# A nanobody interface on proteasome assembly chaperone 3

The starting design is a nanobody that sits on a mostly helical face of proteasome assembly chaperone 3 from Nitrososphaerota. All structures and binding changes here come from computational assessment of predicted interfaces, without measurement.

Target, possibly a single domain: MTDKLVDEILSLNDELFHLSILKYTNGYLVSVSEGKEPTLGSISLSLKQSNLVNTTIITPSLFSPMVPQLVSELASESSNGIGISSVYLTKDLKPDTVISIIETIKSHLKKL

Starting binder: EVQLVESGGGLVQAGGSLRLSCVASGITLIGSPMAWYRQPPGNERDWVATIFQEELTYADSVKGRFTVSRDNAKNTLYLQMNSLEPEDTATYYCWDYFEVIWGQGTLVTVSS

A model of the two together, with the target as the first chain:
Amino acid sequence: MTDKLVDEILSLNDELFHLSILKYTNGYLVSVSEGKEPTLGSISLSLKQSNLVNTTIITPSLFSPMVPQLVSELASESSNGIGISSVYLTKDLKPDTVISIIETIKSHLKKL
Amino acid sequence: EVQLVESGGGLVQAGGSLRLSCVASGITLIGSPMAWYRQPPGNERDWVATIFQEELTYADSVKGRFTVSRDNAKNTLYLQMNSLEPEDTATYYCWDYFEVIWGQGTLVTVSS
């Protein structure tokens, strides 16, 4: 049960984020939300075929698509398959916060 | 196997210029979000600049003086530093967001 699900609150640089990771046989669904509640945000889909990763992003936000793209591509690479991300933000993140989020996600994906 | 190697650091007088290079091996830099960070002696690591696709962002302390560029043919990220000040003295690191790796660093010393 716990081996297929990550669901936690991250405290990074005095900010809270909700992180969710669901494992599928062919990929991961990763959700990052500002705050404690899981909230859908910018969506990115990454598909790995051989050595190529193709990414499509749908973002209703004025903010950079970098984080949703990074998360879905990391998920796709880690599963050698499909990576889907949902990233809900109300502001651009500080660079150090982005690093911390990505490091945390990569750490979890190595364990799953 | 995957490495980032910074070079181009050295001793320079205030007001001078330096160009730092970050060469990647074992990965391609094309399309990868990357950043420059610096660590002043005895201090925490500070963000300098980020490149993502065609989007360039800079820390306020270096804006207008530093420029990031990428040469995909050489698999190299550059940091052009102009109008250097003693406060720019630090070890400079490049960072690859997707691979989640740091380079080894190159020391820049700016004397007054």

Numbering is sequential along each chain and follows no antibody scheme. The binder's Pro33 (CDR1), Phe52 (CDR2) and Tyr97 (CDR3) gather around target Met66, while Phe98 (CDR3) lies farther along that helix. Framework residues Tyr37, Trp47 and Trp102 meet another helical stretch, around target Pro95 and Ile99. Each step is compared with the reference, the best design up to that point.

## CDR3 against the helices

Step 1 changes binder phenylalanine 98 to asparagine and is predicted to weaken binding greatly. The ring rests against target Glu73, Leu74 and Glu77, whereas the variant cannot be placed reliably. A short polar amide is probably a poor substitute for that nonpolar surface.

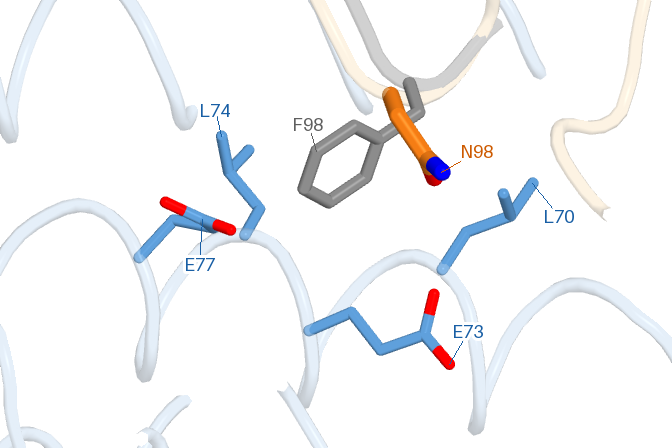
Phenylalanine 98 (gray, old) to asparagine (orange, new), with target Leu70, Glu73, Leu74 and Glu77 in blue. Here and below, any dashes link polar atoms that lie close in one sampled model; only those that persist from model to model count as bonds in the text.

Step 2 combines tryptophan 95 to tyrosine with valine 100 to leucine, and is predicted to strengthen binding. Tyr95 keeps an aromatic ring on target Ile99. The longer Leu100 retains target Glu103 and Lys106 and also reaches Ile102, while binder Phe98 gains target Leu70. Fuller hydrophobic packing may explain the benefit, though neither substitution is tested alone. Both enter the reference.

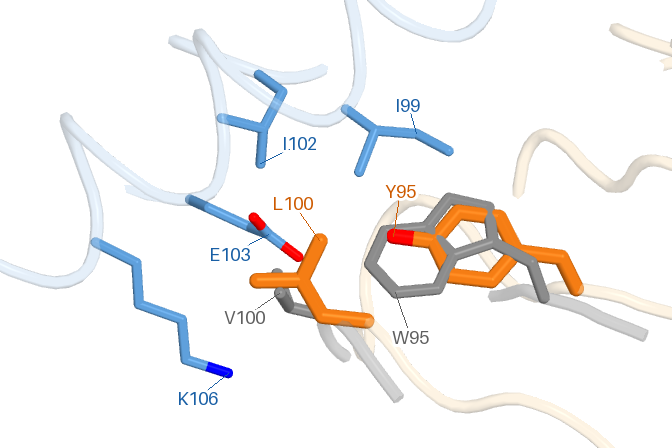
Tryptophan 95 to tyrosine and valine 100 to leucine, with target Ile99, Ile102, Glu103 and Lys106.

## The Met66 and Leu70 patch and its surroundings

In step 3, phenylalanine 52 to leucine with tyrosine 95 to asparagine is predicted to be harmful. Leu52 gives up target Pro65 and Met66 for Leu70, and the short Asn95 only grazes target Ile99. Hydrogen bonds from binder Tyr37 to target Asp96 and binder Glu55 to target Ser64 also disappear.

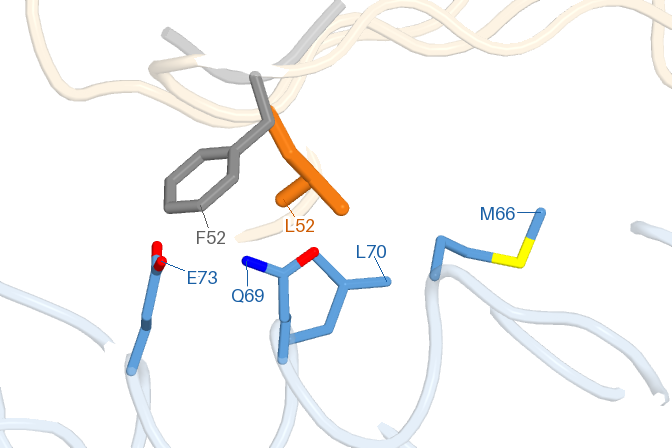
Phenylalanine 52 to leucine, the old binder overlaid on the new pose, with target Met66, Gln69 and Leu70.

Step 4, phenylalanine 52 to histidine, is predicted to weaken binding. The polar ring hydrogen-bonds to target Glu73 but leaves Pro65 and Met66, and binder Pro33 loses Met66 too. The new bond apparently does not repay the lost nonpolar packing.

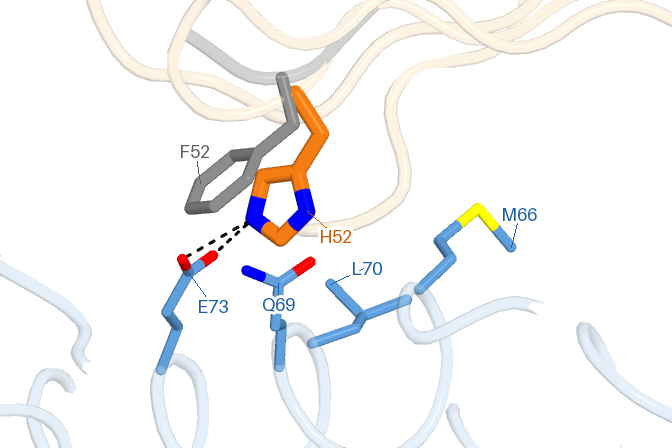
Phenylalanine 52 to histidine, the old binder overlaid on the new pose, with target Met66, Gln69 and Glu73.

Step 5 pairs proline 33 to valine with tyrosine 97 to alanine, and is predicted to be very harmful. No dependable pose emerges. In the reference, Tyr97 spans target Met66, Leu70, Val98 and Ile99, so removing its ring could leave a central cavity, although Val33 may contribute.

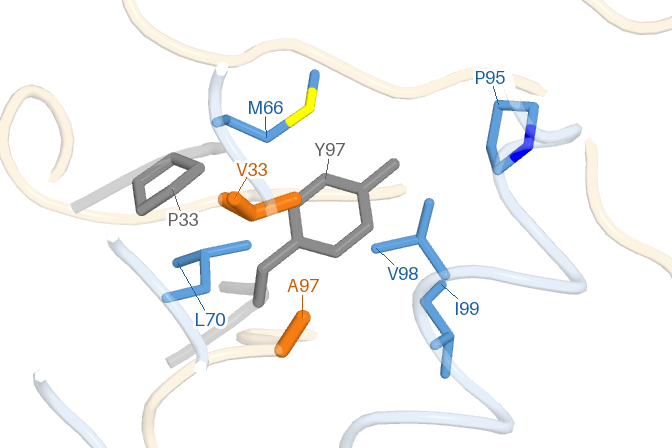
Proline 33 to valine and tyrosine 97 to alanine, with target Met66, Leu70, Val98 and Ile99.

Proline 33 to methionine, in step 6, is predicted to weaken binding sharply. Met33 keeps target Leu70 but loses Met66. The binder shifts, its Phe52 leaving target Pro65 and Met66 and its Tyr37 losing the bond to Asp96. This suggests little room for a long side chain at position 33.

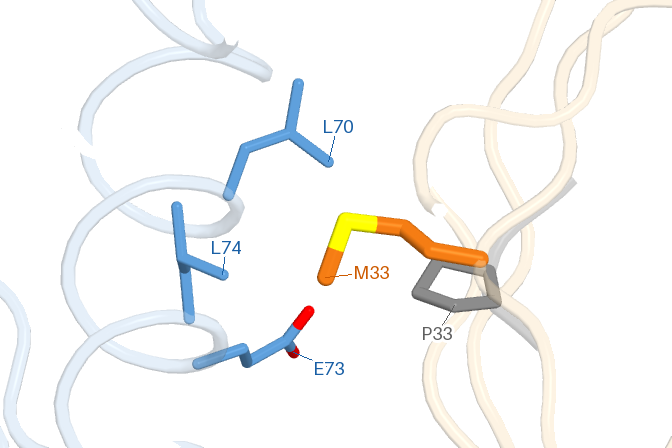
Proline 33 to methionine, the old binder overlaid on the new pose, with target Leu70, Glu73 and Leu74.

Step 7 takes both proline 33 and phenylalanine 98 to arginine, and is predicted to be severely harmful. Arg33 keeps target Met66 and Leu70 and forms a salt bridge with Glu73, but Arg98 retains only target Glu77. The pose moves, with the same losses at binder Phe52 and Tyr37 as in step 6. These disruptions seem to outweigh the charge pairing.

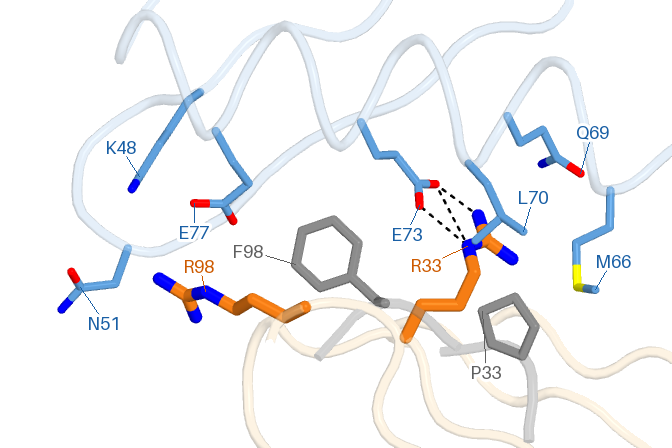
Proline 33 and phenylalanine 98 to arginine, with target Met66, Leu70, Glu73 and Glu77.

## CDR2 and CDR3 across the helical face

In step 8, phenylalanine 52 to isoleucine with phenylalanine 98 to lysine is predicted to weaken binding. In a shifted pose, Ile52 meets target Gln69 and Leu70 but misses Pro65 and Met66. Lys98 makes a backbone hydrogen bond to target Lys106 but none of the ring's packing, plausibly because its charge suits the target's leucines poorly.

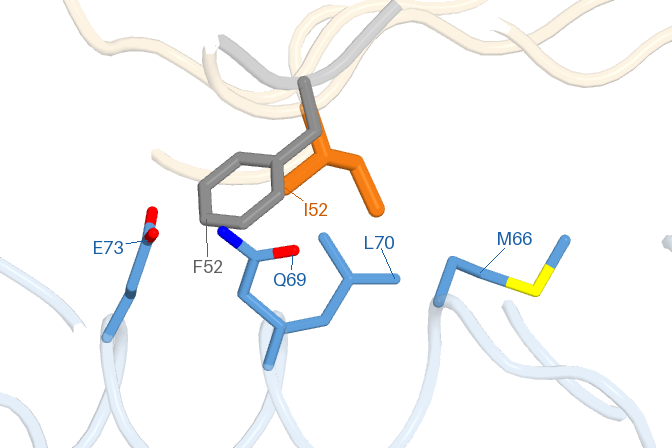
Phenylalanine 52 to isoleucine, the old binder overlaid on the new pose, with target Met66, Gln69 and Leu70.

Step 9 couples phenylalanine 52 to isoleucine with phenylalanine 98 to methionine, and is predicted to be harmful. Ile52 reaches target Met66 but not Pro65, while Met98 keeps target Leu74 and Glu77 but not Leu70 or Glu73. Despite new contacts elsewhere, the hydrogen bonds to target Asp96 and Ser64 break. Hydrophobicity alone seems insufficient for this pair of positions.

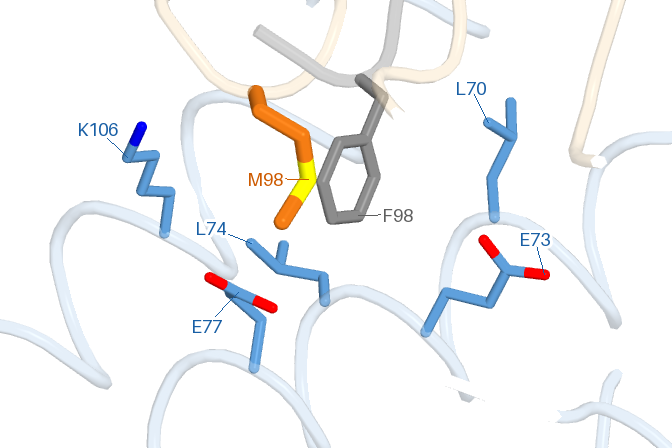
Phenylalanine 98 to methionine, with target Leu70, Leu74, Glu77 and Lys106.

Step 10 changes glutamine 53 to lysine and tyrosine 95 back to tryptophan, and is predicted to weaken binding greatly. In the reference, CDR2's Gln53 hydrogen-bonds to target Gln69. The variant's placement is too uncertain for contacts to explain the result. Because the starting design accommodates Trp95, Lys53 is the likelier cause, but it is not isolated.

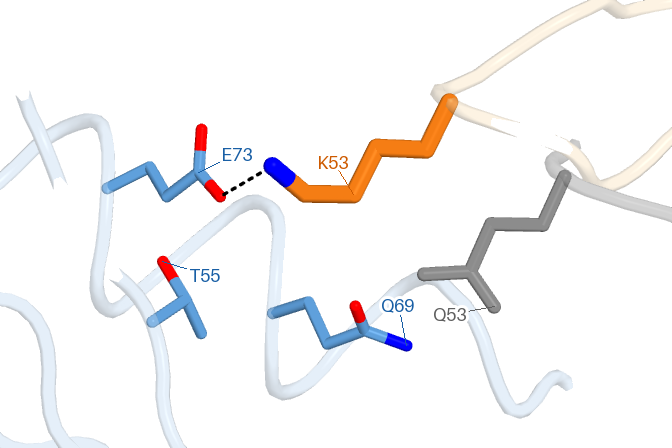
Glutamine 53 to lysine, with target Thr55, Gln69 and Glu73.

Tyrosine 95 to glutamate with phenylalanine 98 to tryptophan, step 11, is predicted to be very harmful. The complex has no trustworthy geometry. A charge against target Ile99, an oversized ring beside target Leu70 and Leu74, or both could be responsible.

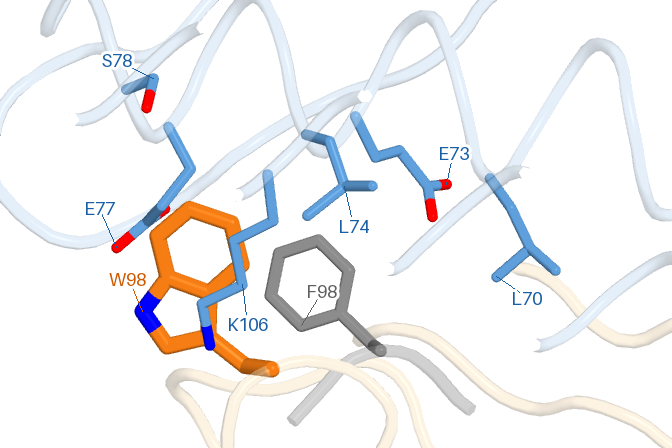
Phenylalanine 98 to tryptophan, with target Leu70, Glu73, Leu74 and Glu77.

## CDR1 and the flanking loop contacts

Step 12, proline 33 to alanine, is predicted to be helpful. Alanine touches target Met66 and Leu70 just as proline does, so the contacts do not explain the gain. A smaller residue with a freer backbone may settle more easily. Ala33 joins Tyr95 and Leu100 in the reference.

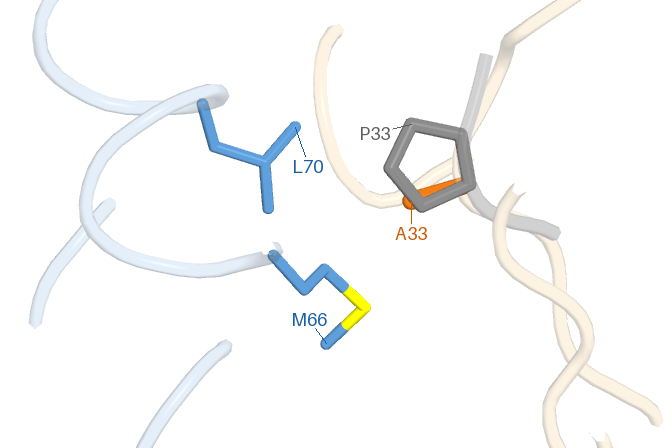
Proline 33 to alanine, with target Met66 and Leu70.

In step 13, glutamine 53 to arginine with phenylalanine 98 to leucine is predicted to strengthen binding. Arg53 preserves the hydrogen bond to target Gln69, and Leu98 still covers target Leu70, Glu73, Leu74 and Glu77, so an aromatic ring appears unnecessary there. Binder Glu99 now approaches target Glu77, normally a repulsive pairing. The source of the gain is unclear, and both substitutions are carried forward.

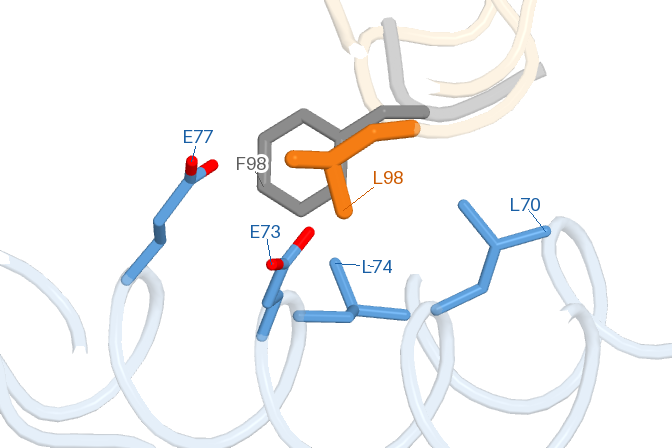
Phenylalanine 98 to leucine, with target Leu70, Glu73, Leu74 and Glu77.

Step 14 combines glutamate 55 to leucine with leucine 98 to tyrosine, and is predicted to weaken binding sharply. In CDR2, Leu55 trades the hydrogen bond to target Ser64 for packing against Pro65 and Met66. It may compete with binder Phe52 and Ala33, which lose Pro65 and Met66 respectively. Tyr98 leaves target Glu77 and hydrogen-bonds to Glu73, while Arg53 abandons target Gln69 for a salt bridge with that same Glu73.

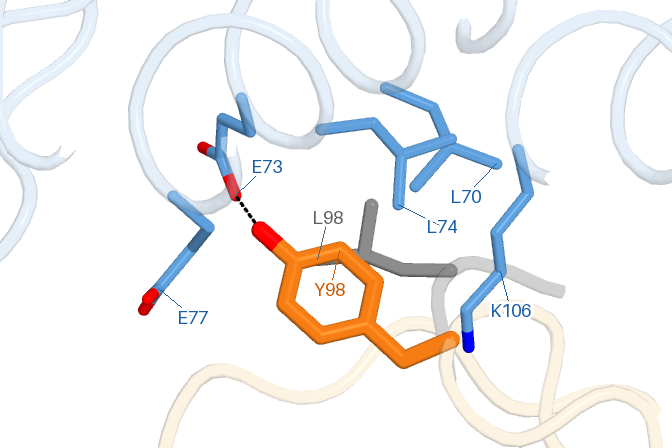
Leucine 98 to tyrosine, with target Leu70, Glu73, Leu74 and Lys106.

## The surface from Pro65 to Ile99

Step 15, threonine 50 to alanine with tyrosine 97 to phenylalanine, is predicted to be severely harmful. It trims a CDR2 side chain lying on target Met66 and removes the hydroxyl from the ring spanning target Met66, Leu70, Val98 and Ile99. No reliable pose results, and the two effects cannot be separated.

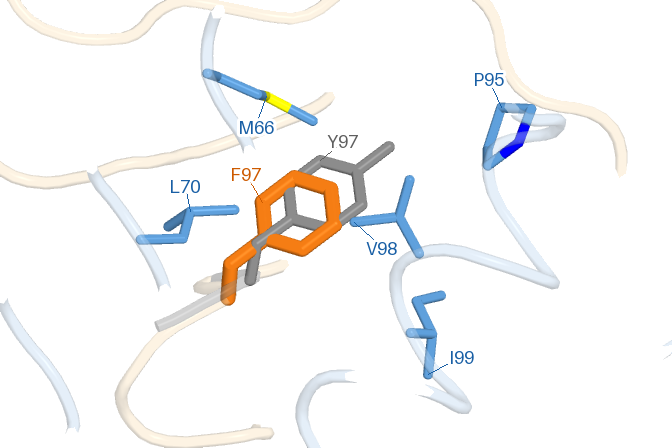
Tyrosine 97 to phenylalanine, with target Met66, Leu70, Val98 and Ile99.

In step 16, phenylalanine 52 to leucine with arginine 53 to asparagine is predicted to weaken binding greatly. Both positions keep their target partners, so their own contacts offer no explanation. Elsewhere, binder Ala33, Glu55 and Leu98 lose target Met66, Ser64 and Leu70 respectively, suggesting a poorer overall fit.

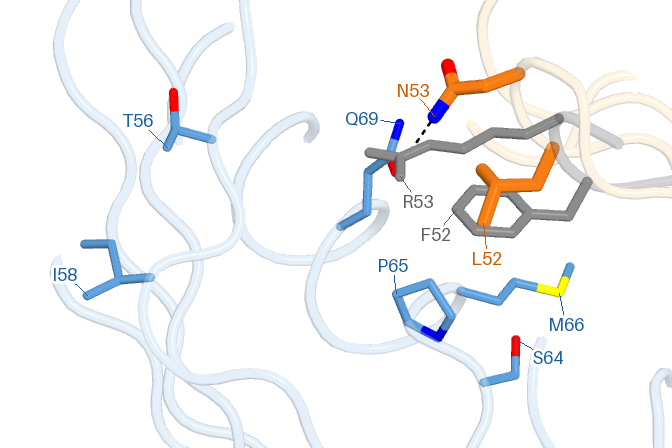
Phenylalanine 52 to leucine and arginine 53 to asparagine, with target Ser64, Pro65, Met66 and Gln69.

Step 17 changes tyrosine 95 to glutamine and is predicted to be harmful. Gln95 merely brushes target Ile99, probably because a flexible amide covers that nonpolar side chain less well than a broad ring.

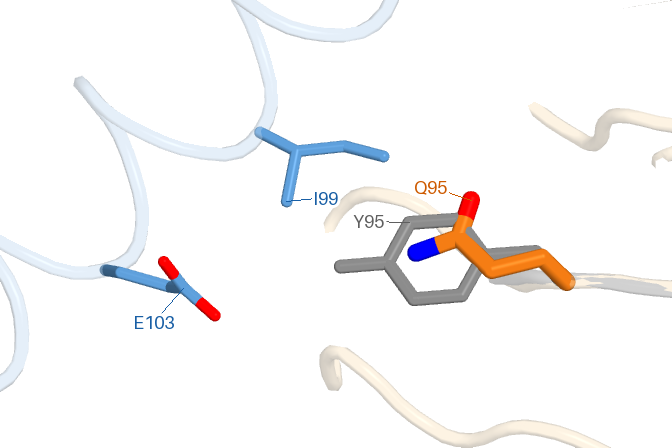
Tyrosine 95 to glutamine, with target Ile99 and Glu103.

## The whole interface

The best design is the reference from step 13, with Ala33, Arg53, Tyr95, Leu98 and Leu100. Its interface is modelled confidently, and it is predicted to bind far more strongly than the starting design.

Final binder: EVQLVESGGGLVQAGGSLRLSCVASGITLIGSAMAWYRQPPGNERDWVATIFREELTYADSVKGRFTVSRDNAKNTLYLQMNSLEPEDTATYYCYDYLELIWGQGTLVTVSS

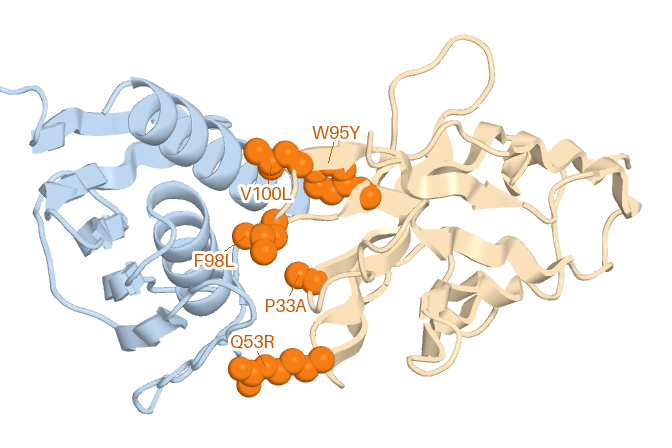
The final complex, with the target pale blue, the binder pale orange and side chains that differ from the start as orange spheres.

The predictions favor close nonpolar coverage of target Met66, Leu70, Leu74 and Ile99. On the binder, this means a small residue at 33, phenylalanine at 52, an aromatic ring at 95 and leucine at 98 and 100, although each leucine is supported only as part of a pair. Thr50 and the central Tyr97 appear worth keeping, also on paired evidence. Around this core, the favored designs retain hydrogen bonds from binder positions 37, 53 and 55 to target Asp96, Gln69 and Ser64.

The predictions disfavor long side chains at binder position 33, histidine at 52 and polar amides at 95 or 98. Target Glu73 offers an inviting charge, but every variant that gains a hydrogen bond or salt bridge to it also loses packing on Met66 and is predicted to bind more weakly.